Designing an antibody against a Clostridium ArsR family transcriptional regulator

The target regulator, possibly a single domain of it: MRVNYEILNILYHMEAWSKIVAATQKEIIAALAGEKVIFTEKTIYLHLRELIRLGYVKYGIMKLNAKTYYVSAKGLEWMKEMEKKDF

The starting antibody Fv: VH: QVQLVQSGAEVKKPGSSVKVSCKASGGDFSAFVFSWVRQAPGQGLEWMGWILPEQGLTNYAQKFQGRVIITADESSNTAYMELNSLKSEDTAVYYCAKSSFYYVGGTIIKIGPAMAIWGQGTMVTVSS VL: DIVLTQTPLSLPVSLGDQASISCRSSQSLLDRYGKDYLHWYLQKPGQSPKLLIYKASNRASGVPDRFSGSGSGTDFTLKISRVEAEDLGVYFCSQSDLLKPVTFGAGTKLELK

In silico complex, binder last:
Amino acid sequence: MRVNYEILNILYHMEAWSKIVAATQKEIIAALAGEKVIFTEKTIYLHLRELIRLGYVKYGIMKLNAKTYYVSAKGLEWMKEMEKKDF
Amino acid sequence: QVQLVQSGAEVKKPGSSVKVSCKASGGDFSAFVFSWVRQAPGQGLEWMGWILPEQGLTNYAQKFQGRVIITADESSNTAYMELNSLKSEDTAVYYCAKSSFYYVGGTIIKIGPAMAIWGQGTMVTVSS
Amino acid sequence: DIVLTQTPLSLPVSLGDQASISCRSSQSLLDRYGKDYLHWYLQKPGQSPKLLIYKASNRASGVPDRFSGSGSGTDFTLKISRVEAEDLGVYFCSQSDLLKPVTFGAGTKLELK
């Protein structure tokens, strides 16, 4: 829930919206840390798997054998609904 | 380097439809957002909508909802904008524009949804 | 929809002058990570618009360093340190972040005195 939101939100702000511009887990963790949002590697891994399974995140093009992640259309629509609410 | 080449000028009667094409060359067609923006003679810029071809996702300005259809054909690297039920107020130059990133020394510099690359424009005249 | 108000609407200059154009947004364009989704375009007579500045202050590829963007939140400024003949035309600010409907300011015409 909260971890899923932070991952989706940081992927959006990293502009990871398509396969070629997708981000690795290390890049996601570094970007979150730069925004003072700290989760363990295990937590990020598990939530990325869940977001993939739910269809909010998709795999991008691999970078040097690392999986990459980007926000799906379903994820973007969810972000649009969150931007309309006060938080 | 990416170029956007649009279809030629059209003269239309009220009540008809127009479909403008925008062919991308020299770049990644599916990865980025394509927008359609129009400009009536002597007026400012008006956003109509966008498409993200890779995901088939579209978003339309409320003013055009129900009249505009934006599509893409990945096999031909072409985006399309169809405007139905034309009125004289629809007389304008129609631009396609694309978001982008730049390569600098092998590094991708992301611009986001800013309209980095523009087509040459297509004049559509609606007259009785 | 977010309204962008540009001032002035017409800006007469002499070549070599410094020029300054303002864009005010009806809502803050600043996201939680400090990015402002405000962009500047130049449309020269008879041409398509061309991106000058993206995300408030970043020059697009090939844009001379005499162009600079500044501001945050609701108030943004485009500056040209030394106006050249090729800089004449209409300047538009725009907000675009993929989530909200895109809007444009009405434009500012930079023209010779």

Numbering runs sequentially along each chain. Antibody residues are marked heavy or light, and all others are the target's. Initially, the heavy chain covers the target's loop from Glu15 to Val21 and a patch around Ala73, while the light chain mainly meets the helix bearing Glu6, Tyr12 and His13.

All structures and binding effects here are model predictions, and experiments might show otherwise. Each trial modifies the template, the best design so far.

Trial 1. Does changing heavy lysine 110 to asparagine and light tyrosine 33 to alanine impair binding?

Result: Yes, predicted binding is impaired, so the template stays. Heavy Asn110 trades hydrogen bonds to the Met14 and Val21 backbones for bonding to Glu15's. Light Ala33 lacks the ring that lay against Asn9, Ile10, His13 and Glu35. Either shortening could be responsible.

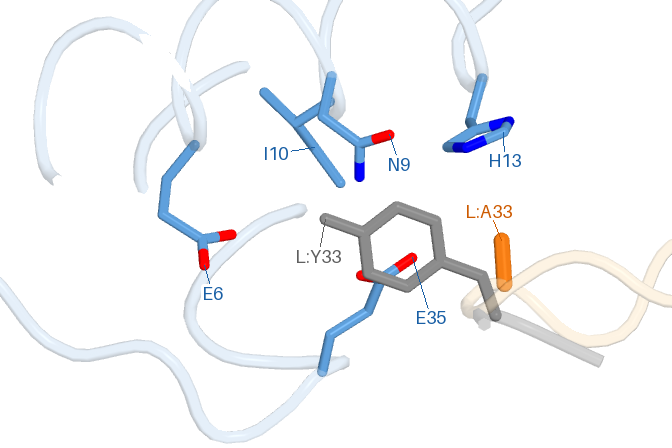
Light tyrosine 33 (gray) to alanine (orange), with target Asn9, Ile10, His13 and Glu35 (blue). Each close-up shows one of several predicted models, with close polar atoms joined by dashes; the discussion ignores those that don't recur across predictions.

Trial 2. Judge light tyrosine 33 to glutamine with light leucine 99 to aspartate: does binding drop?

Result: Yes, it drops in the model. The variant cannot be placed reliably. Losing the ring may hurt, as may putting a charge where leucine met Tyr12, Met79 and Lys80.

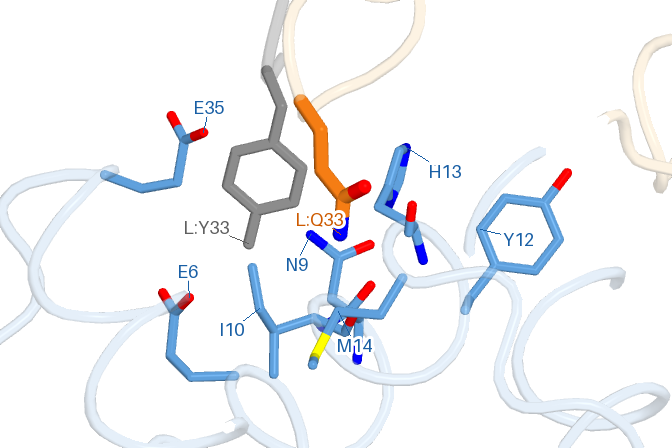
Light tyrosine 33 to glutamine, overlaid on the template's pose near Ile10 and His13.

Trial 3. Is heavy glutamate 54 to aspartate with heavy asparagine 59 to glutamine beneficial, detrimental or neutral?

Result: Neutral, as predicted, so neither is kept. The shorter acid still bonds to the Lys19 backbone, and either amide at heavy 59 only grazes Lys80.

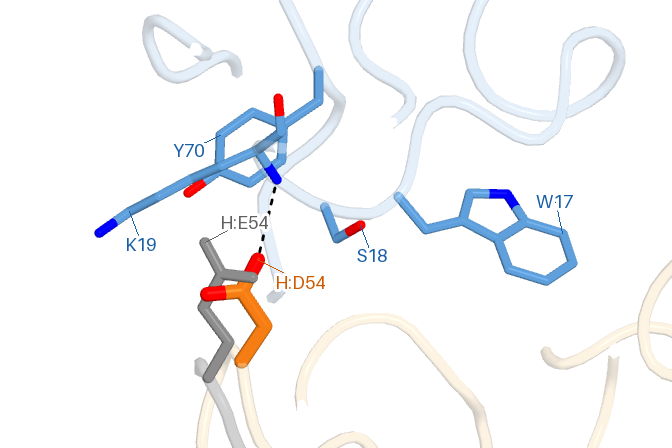
Heavy glutamate 54 to aspartate, beside Ser18 and Lys19.

Trial 4. Does changing heavy glutamine 55 to tyrosine and light tyrosine 33 to lysine impair binding?

Result: Yes, predicted binding is severely impaired. No dependable structure emerges. The glutamine's amide bonded to the Trp17, Val71 and Ala73 backbones, which a bulky ring probably cannot reproduce, and lysine may poorly replace the light chain's flat ring.

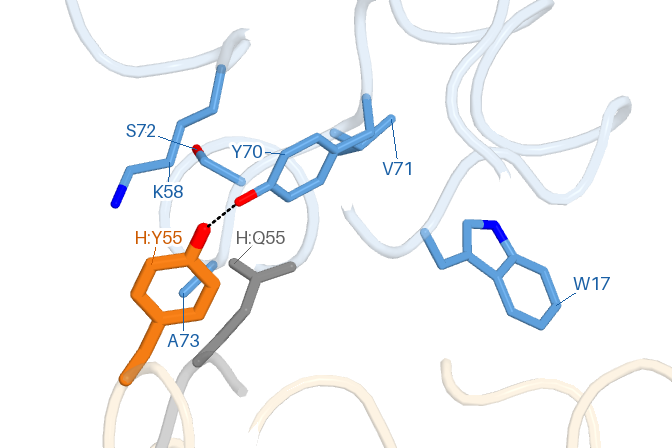
Heavy glutamine 55 to tyrosine, near Trp17, Val71 and Ala73.

Trial 5. Judge heavy phenylalanine 32 to leucine with light arginine 32 to asparagine: does binding drop?

Result: No, computed binding holds steady, and the template stays. The light chain's salt bridge to Glu6 disappears, while heavy Leu32 finds Trp17 and Ser18, perhaps compensating.

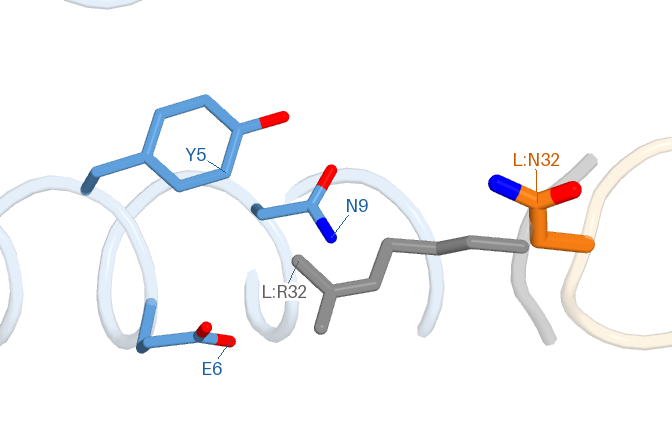
Light arginine 32 to asparagine, near Glu6 and Asn9.

Trial 6. Is light aspartate 31 to phenylalanine with light tyrosine 37 to phenylalanine beneficial, detrimental or neutral?

Result: Neutral in the model, and neither is kept. Light 31 gives up its hydrogen bond to His13, possibly offset by light Phe37 settling against Tyr12.

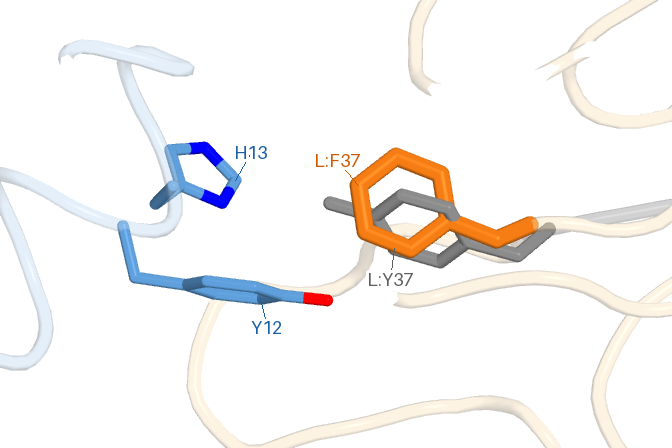
Light tyrosine 37 to phenylalanine, beside Tyr12 and His13.

Trial 7. Does changing heavy glycine 112 to aspartate and light tyrosine 37 to arginine impair binding?

Result: Yes, binding is predicted to weaken. Light Arg37 gains a salt bridge with Glu15, but heavy 112 loses its backbone bond to that residue, and heavy Lys110 its bond to Met14. An acid may be unwelcome so near Glu15.

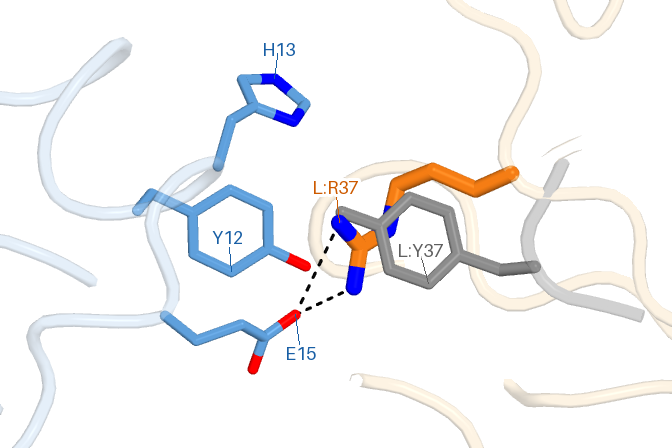
Light tyrosine 37 to arginine, near Tyr12, His13 and Glu15.

Trial 8. Judge heavy leucine 52 to arginine with light arginine 32 to isoleucine: does binding drop?

Result: Yes, modelled binding drops. Heavy Arg52 reaches the Trp17 backbone and Ala73, but heavy Gln55 loses its Val71 bond, suggesting crowding. Uncharged light Ile32 also forfeits the Glu6 salt bridge.

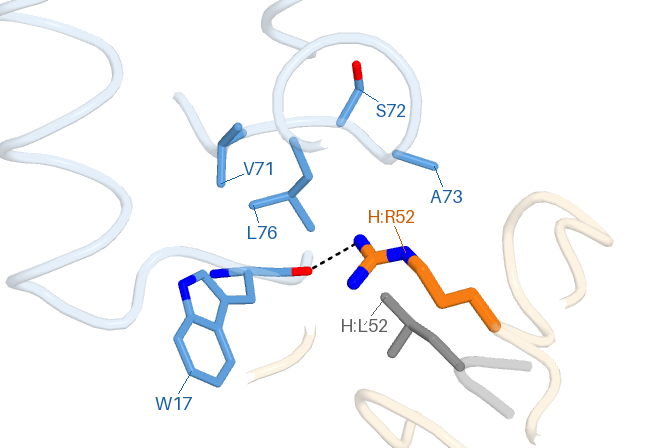
Heavy leucine 52 to arginine, near Trp17, Val71 and Ala73.

Trial 9. Is heavy alanine 31 to glycine with heavy proline 113 to alanine beneficial, detrimental or neutral?

Result: Beneficial, by prediction, and both enter the template. Heavy Gly31 bonds to Ser18 through its backbone, where alanine only brushed the loop. Glycine's flexibility may allow this, though heavy Ala113, which eases away from Trp17, could also contribute.

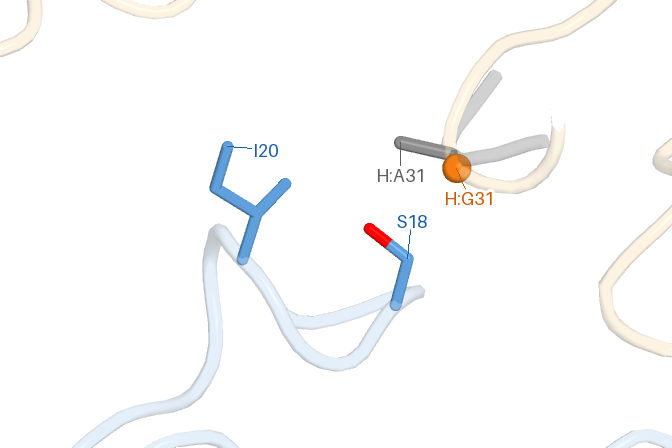
Heavy alanine 31 to glycine, beside Ser18 and Ile20.

Trial 10. Does changing heavy glycine 31 to glutamine and light lysine 35 to tyrosine impair binding?

Result: Yes, computed binding suffers. The new Ser18 bond vanishes, and light Tyr35 leans on His13 without lysine's bond to its backbone. Added packing apparently cannot repay the lost hydrogen bonds.

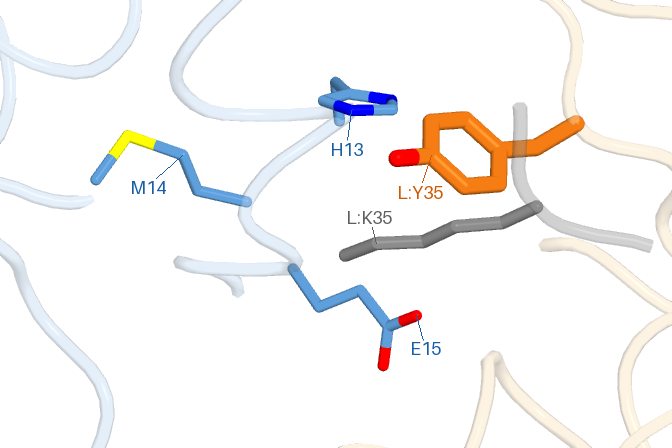
Light lysine 35 to tyrosine, near His13, Met14 and Glu15.

Trial 11. Judge heavy glutamate 54 to glycine with light arginine 32 to proline: does binding drop?

Result: Yes, it is expected to drop. Heavy Gly54 lets go of Ser18 and Lys19, and light Pro32 cannot pair with Glu6. Both losses plausibly matter.

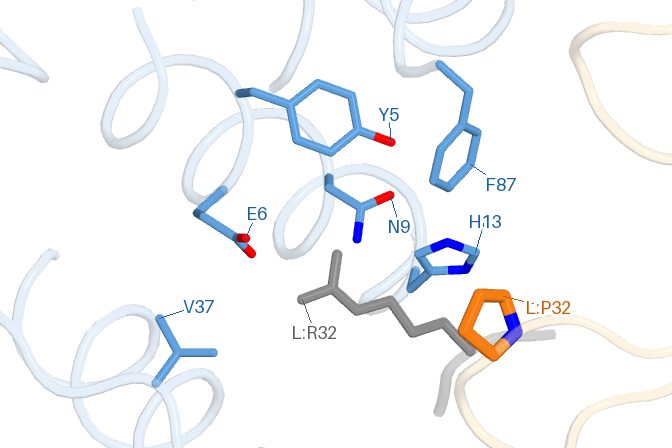
Light arginine 32 to proline, near Glu6 and His13.

Trial 12. Is heavy phenylalanine 101 to valine with heavy isoleucine 111 to leucine beneficial, detrimental or neutral?

Result: Beneficial in the model, so both CDR-H3 replacements carry forward. Phenylalanine rested on Ile20, whereas valine merely skims Val21, and heavy 111 stays marginal to Glu15. These contacts do not explain the gain.

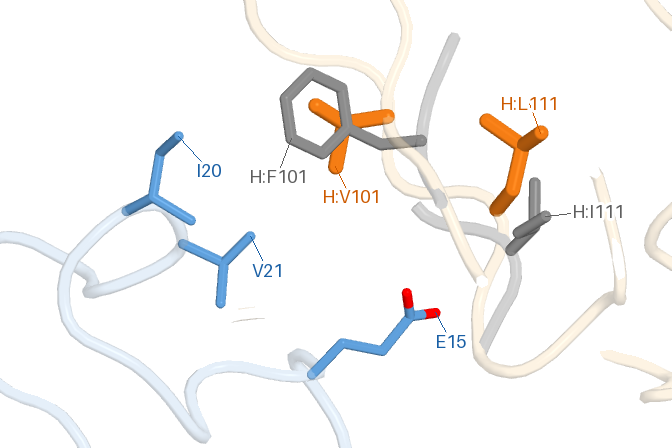
Heavy phenylalanine 101 to valine and isoleucine 111 to leucine, with Glu15, Ile20 and Val21.

Trial 13. Does changing heavy valine 33 to proline and heavy phenylalanine 34 to histidine impair binding?

Result: No, predicted binding improves, and both join the template. Neither old residue held the target, and only the proline now grazes Trp17. Elsewhere, heavy Asp28 regains Ile20 and light Lys35 bonds to the His13 backbone. The benefit may be indirect, through the shape of CDR-H1.

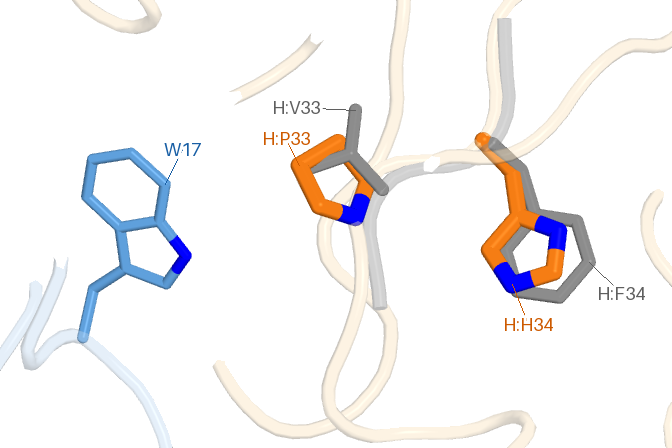
Heavy valine 33 to proline and phenylalanine 34 to histidine, with Trp17.

Trial 14. Judge heavy leucine 57 to proline with light aspartate 31 to isoleucine: does binding drop?

Result: Yes, computed binding drops. Light 31 keeps its His13 contact and heavy Pro57 presses on Ala73, but heavy Glu54 and heavy Gln55 lose their bonds to the Lys19 and Trp17 backbones. Proline may distort CDR-H2.

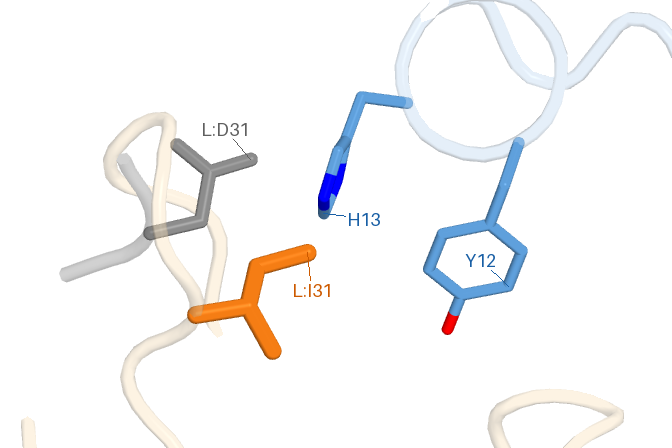
Light aspartate 31 to isoleucine, beside Tyr12 and His13.

Trial 15. Is heavy leucine 111 to tryptophan with light arginine 32 to tyrosine beneficial, detrimental or neutral?

Result: Detrimental, by prediction. Heavy Trp111 remains peripheral. Light Tyr32 spreads over Tyr5, Glu6 and Asn9, but a hydrogen bond replaces the salt bridge. That may be costly, as may the lost bonds from light Lys35 to His13 and light Asp97 to Tyr12.

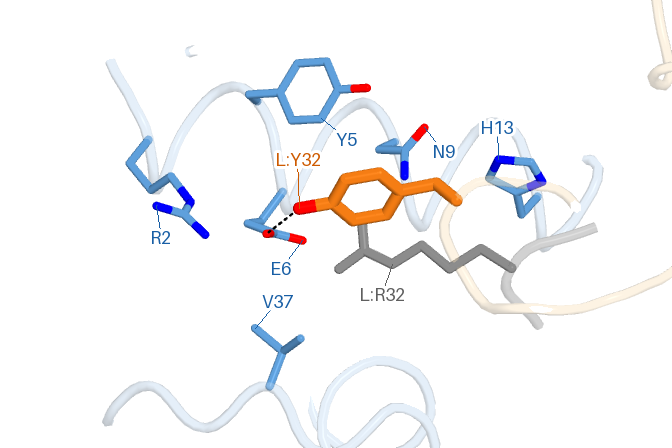
Light arginine 32 to tyrosine, near Tyr5, Glu6 and Asn9.

Trial 16. Does changing heavy lysine 110 to tyrosine and light leucine 98 to tryptophan impair binding?

Result: Yes, modelled binding is impaired. Heavy Tyr110 holds Val21 but releases Met14 and Glu15. Light Trp98 reaches Leu76 but loses the backbone bond to Tyr12. Larger rings seem poor compensation for these hydrogen bonds.

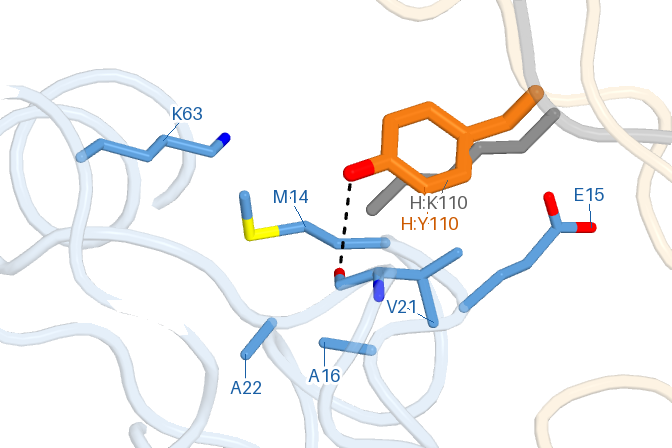
Heavy lysine 110 to tyrosine, near Met14, Glu15 and Val21.

Trial 17. Judge heavy aspartate 28 to threonine with heavy valine 104 to serine: does binding drop?

Result: Yes, predicted binding drops sharply. Heavy 28 loosens its contact with Ile20, and heavy 104 has no stable partner before or after. So small a shift leaves the large loss unexplained.

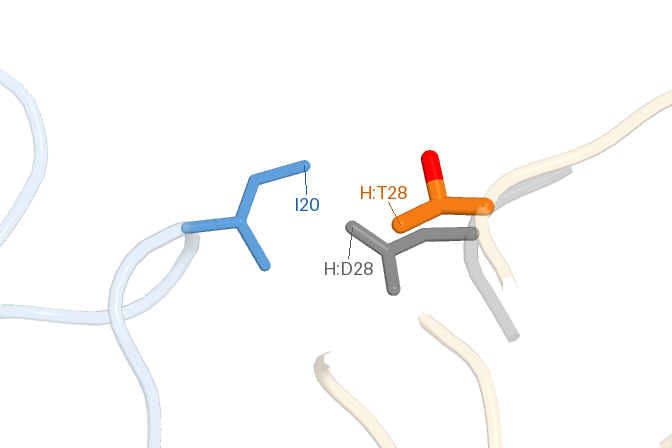
Heavy aspartate 28 to threonine, beside Ile20.

Trial 18. Is heavy aspartate 28 to leucine with light leucine 98 to isoleucine beneficial, detrimental or neutral?

Result: Strongly detrimental in the model. Heavy Leu28 still meets Ile20, and light Ile98 still meets Tyr12 and Trp17, though without the backbone bond to Tyr12. Isoleucine's branching near the backbone or the missing acid may contribute.

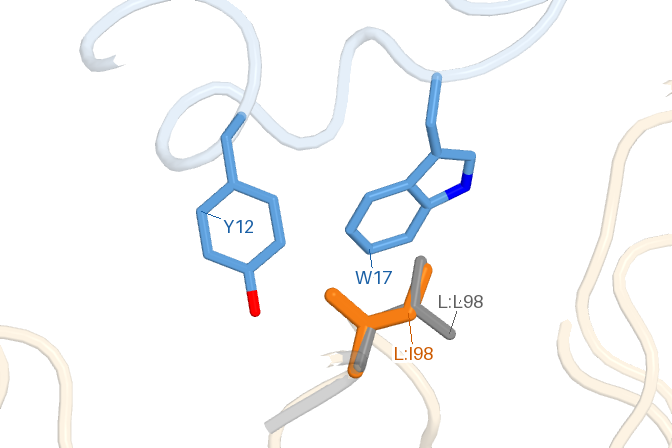
Light leucine 98 to isoleucine, beside Tyr12 and Trp17.

The best design is the template from trial 13, predicted to bind far better than the start. It carries heavy Gly31, Pro33, His34, Val101, Leu111 and Ala113, with the light chain unchanged.

Its sequence: VH: QVQLVQSGAEVKKPGSSVKVSCKASGGDFSGFPHSWVRQAPGQGLEWMGWILPEQGLTNYAQKFQGRVIITADESSNTAYMELNSLKSEDTAVYYCAKSSVYYVGGTIIKLGAAMAIWGQGTMVTVSS VL: DIVLTQTPLSLPVSLGDQASISCRSSQSLLDRYGKDYLHWYLQKPGQSPKLLIYKASNRASGVPDRFSGSGSGTDFTLKISRVEAEDLGVYFCSQSDLLKPVTFGAGTKLELK

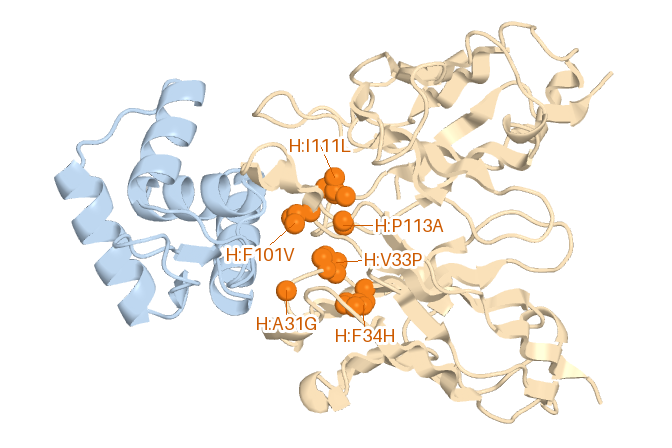
The final complex, with the target pale blue, the antibody pale orange and replaced side chains as orange spheres.

The predictions favor a binder that hydrogen-bonds to this target's exposed backbone: an acid at heavy 54 for Lys19, glutamine at heavy 55 for Trp17, Val71 and Ala73, and lysine at heavy 110 for Met14 and Val21. Glycines at heavy 31 and 112 offer their own backbones to Ser18 and Glu15. Along the helix, the favored residues are an aromatic light Tyr33, light Lys35 for His13, and leucines at light 98 and 99 around Tyr12. Light Arg32 pairs with Glu6, although one variant tolerates its loss.

The predicted gains come from paired replacements in CDR-H1 and CDR-H3, mostly to smaller residues with little direct contact, and no single replacement can claim the credit. The predictions argue against trading hydrogen bonds for bulk, and for keeping heavy Asp28, since both variants lacking it fare far worse.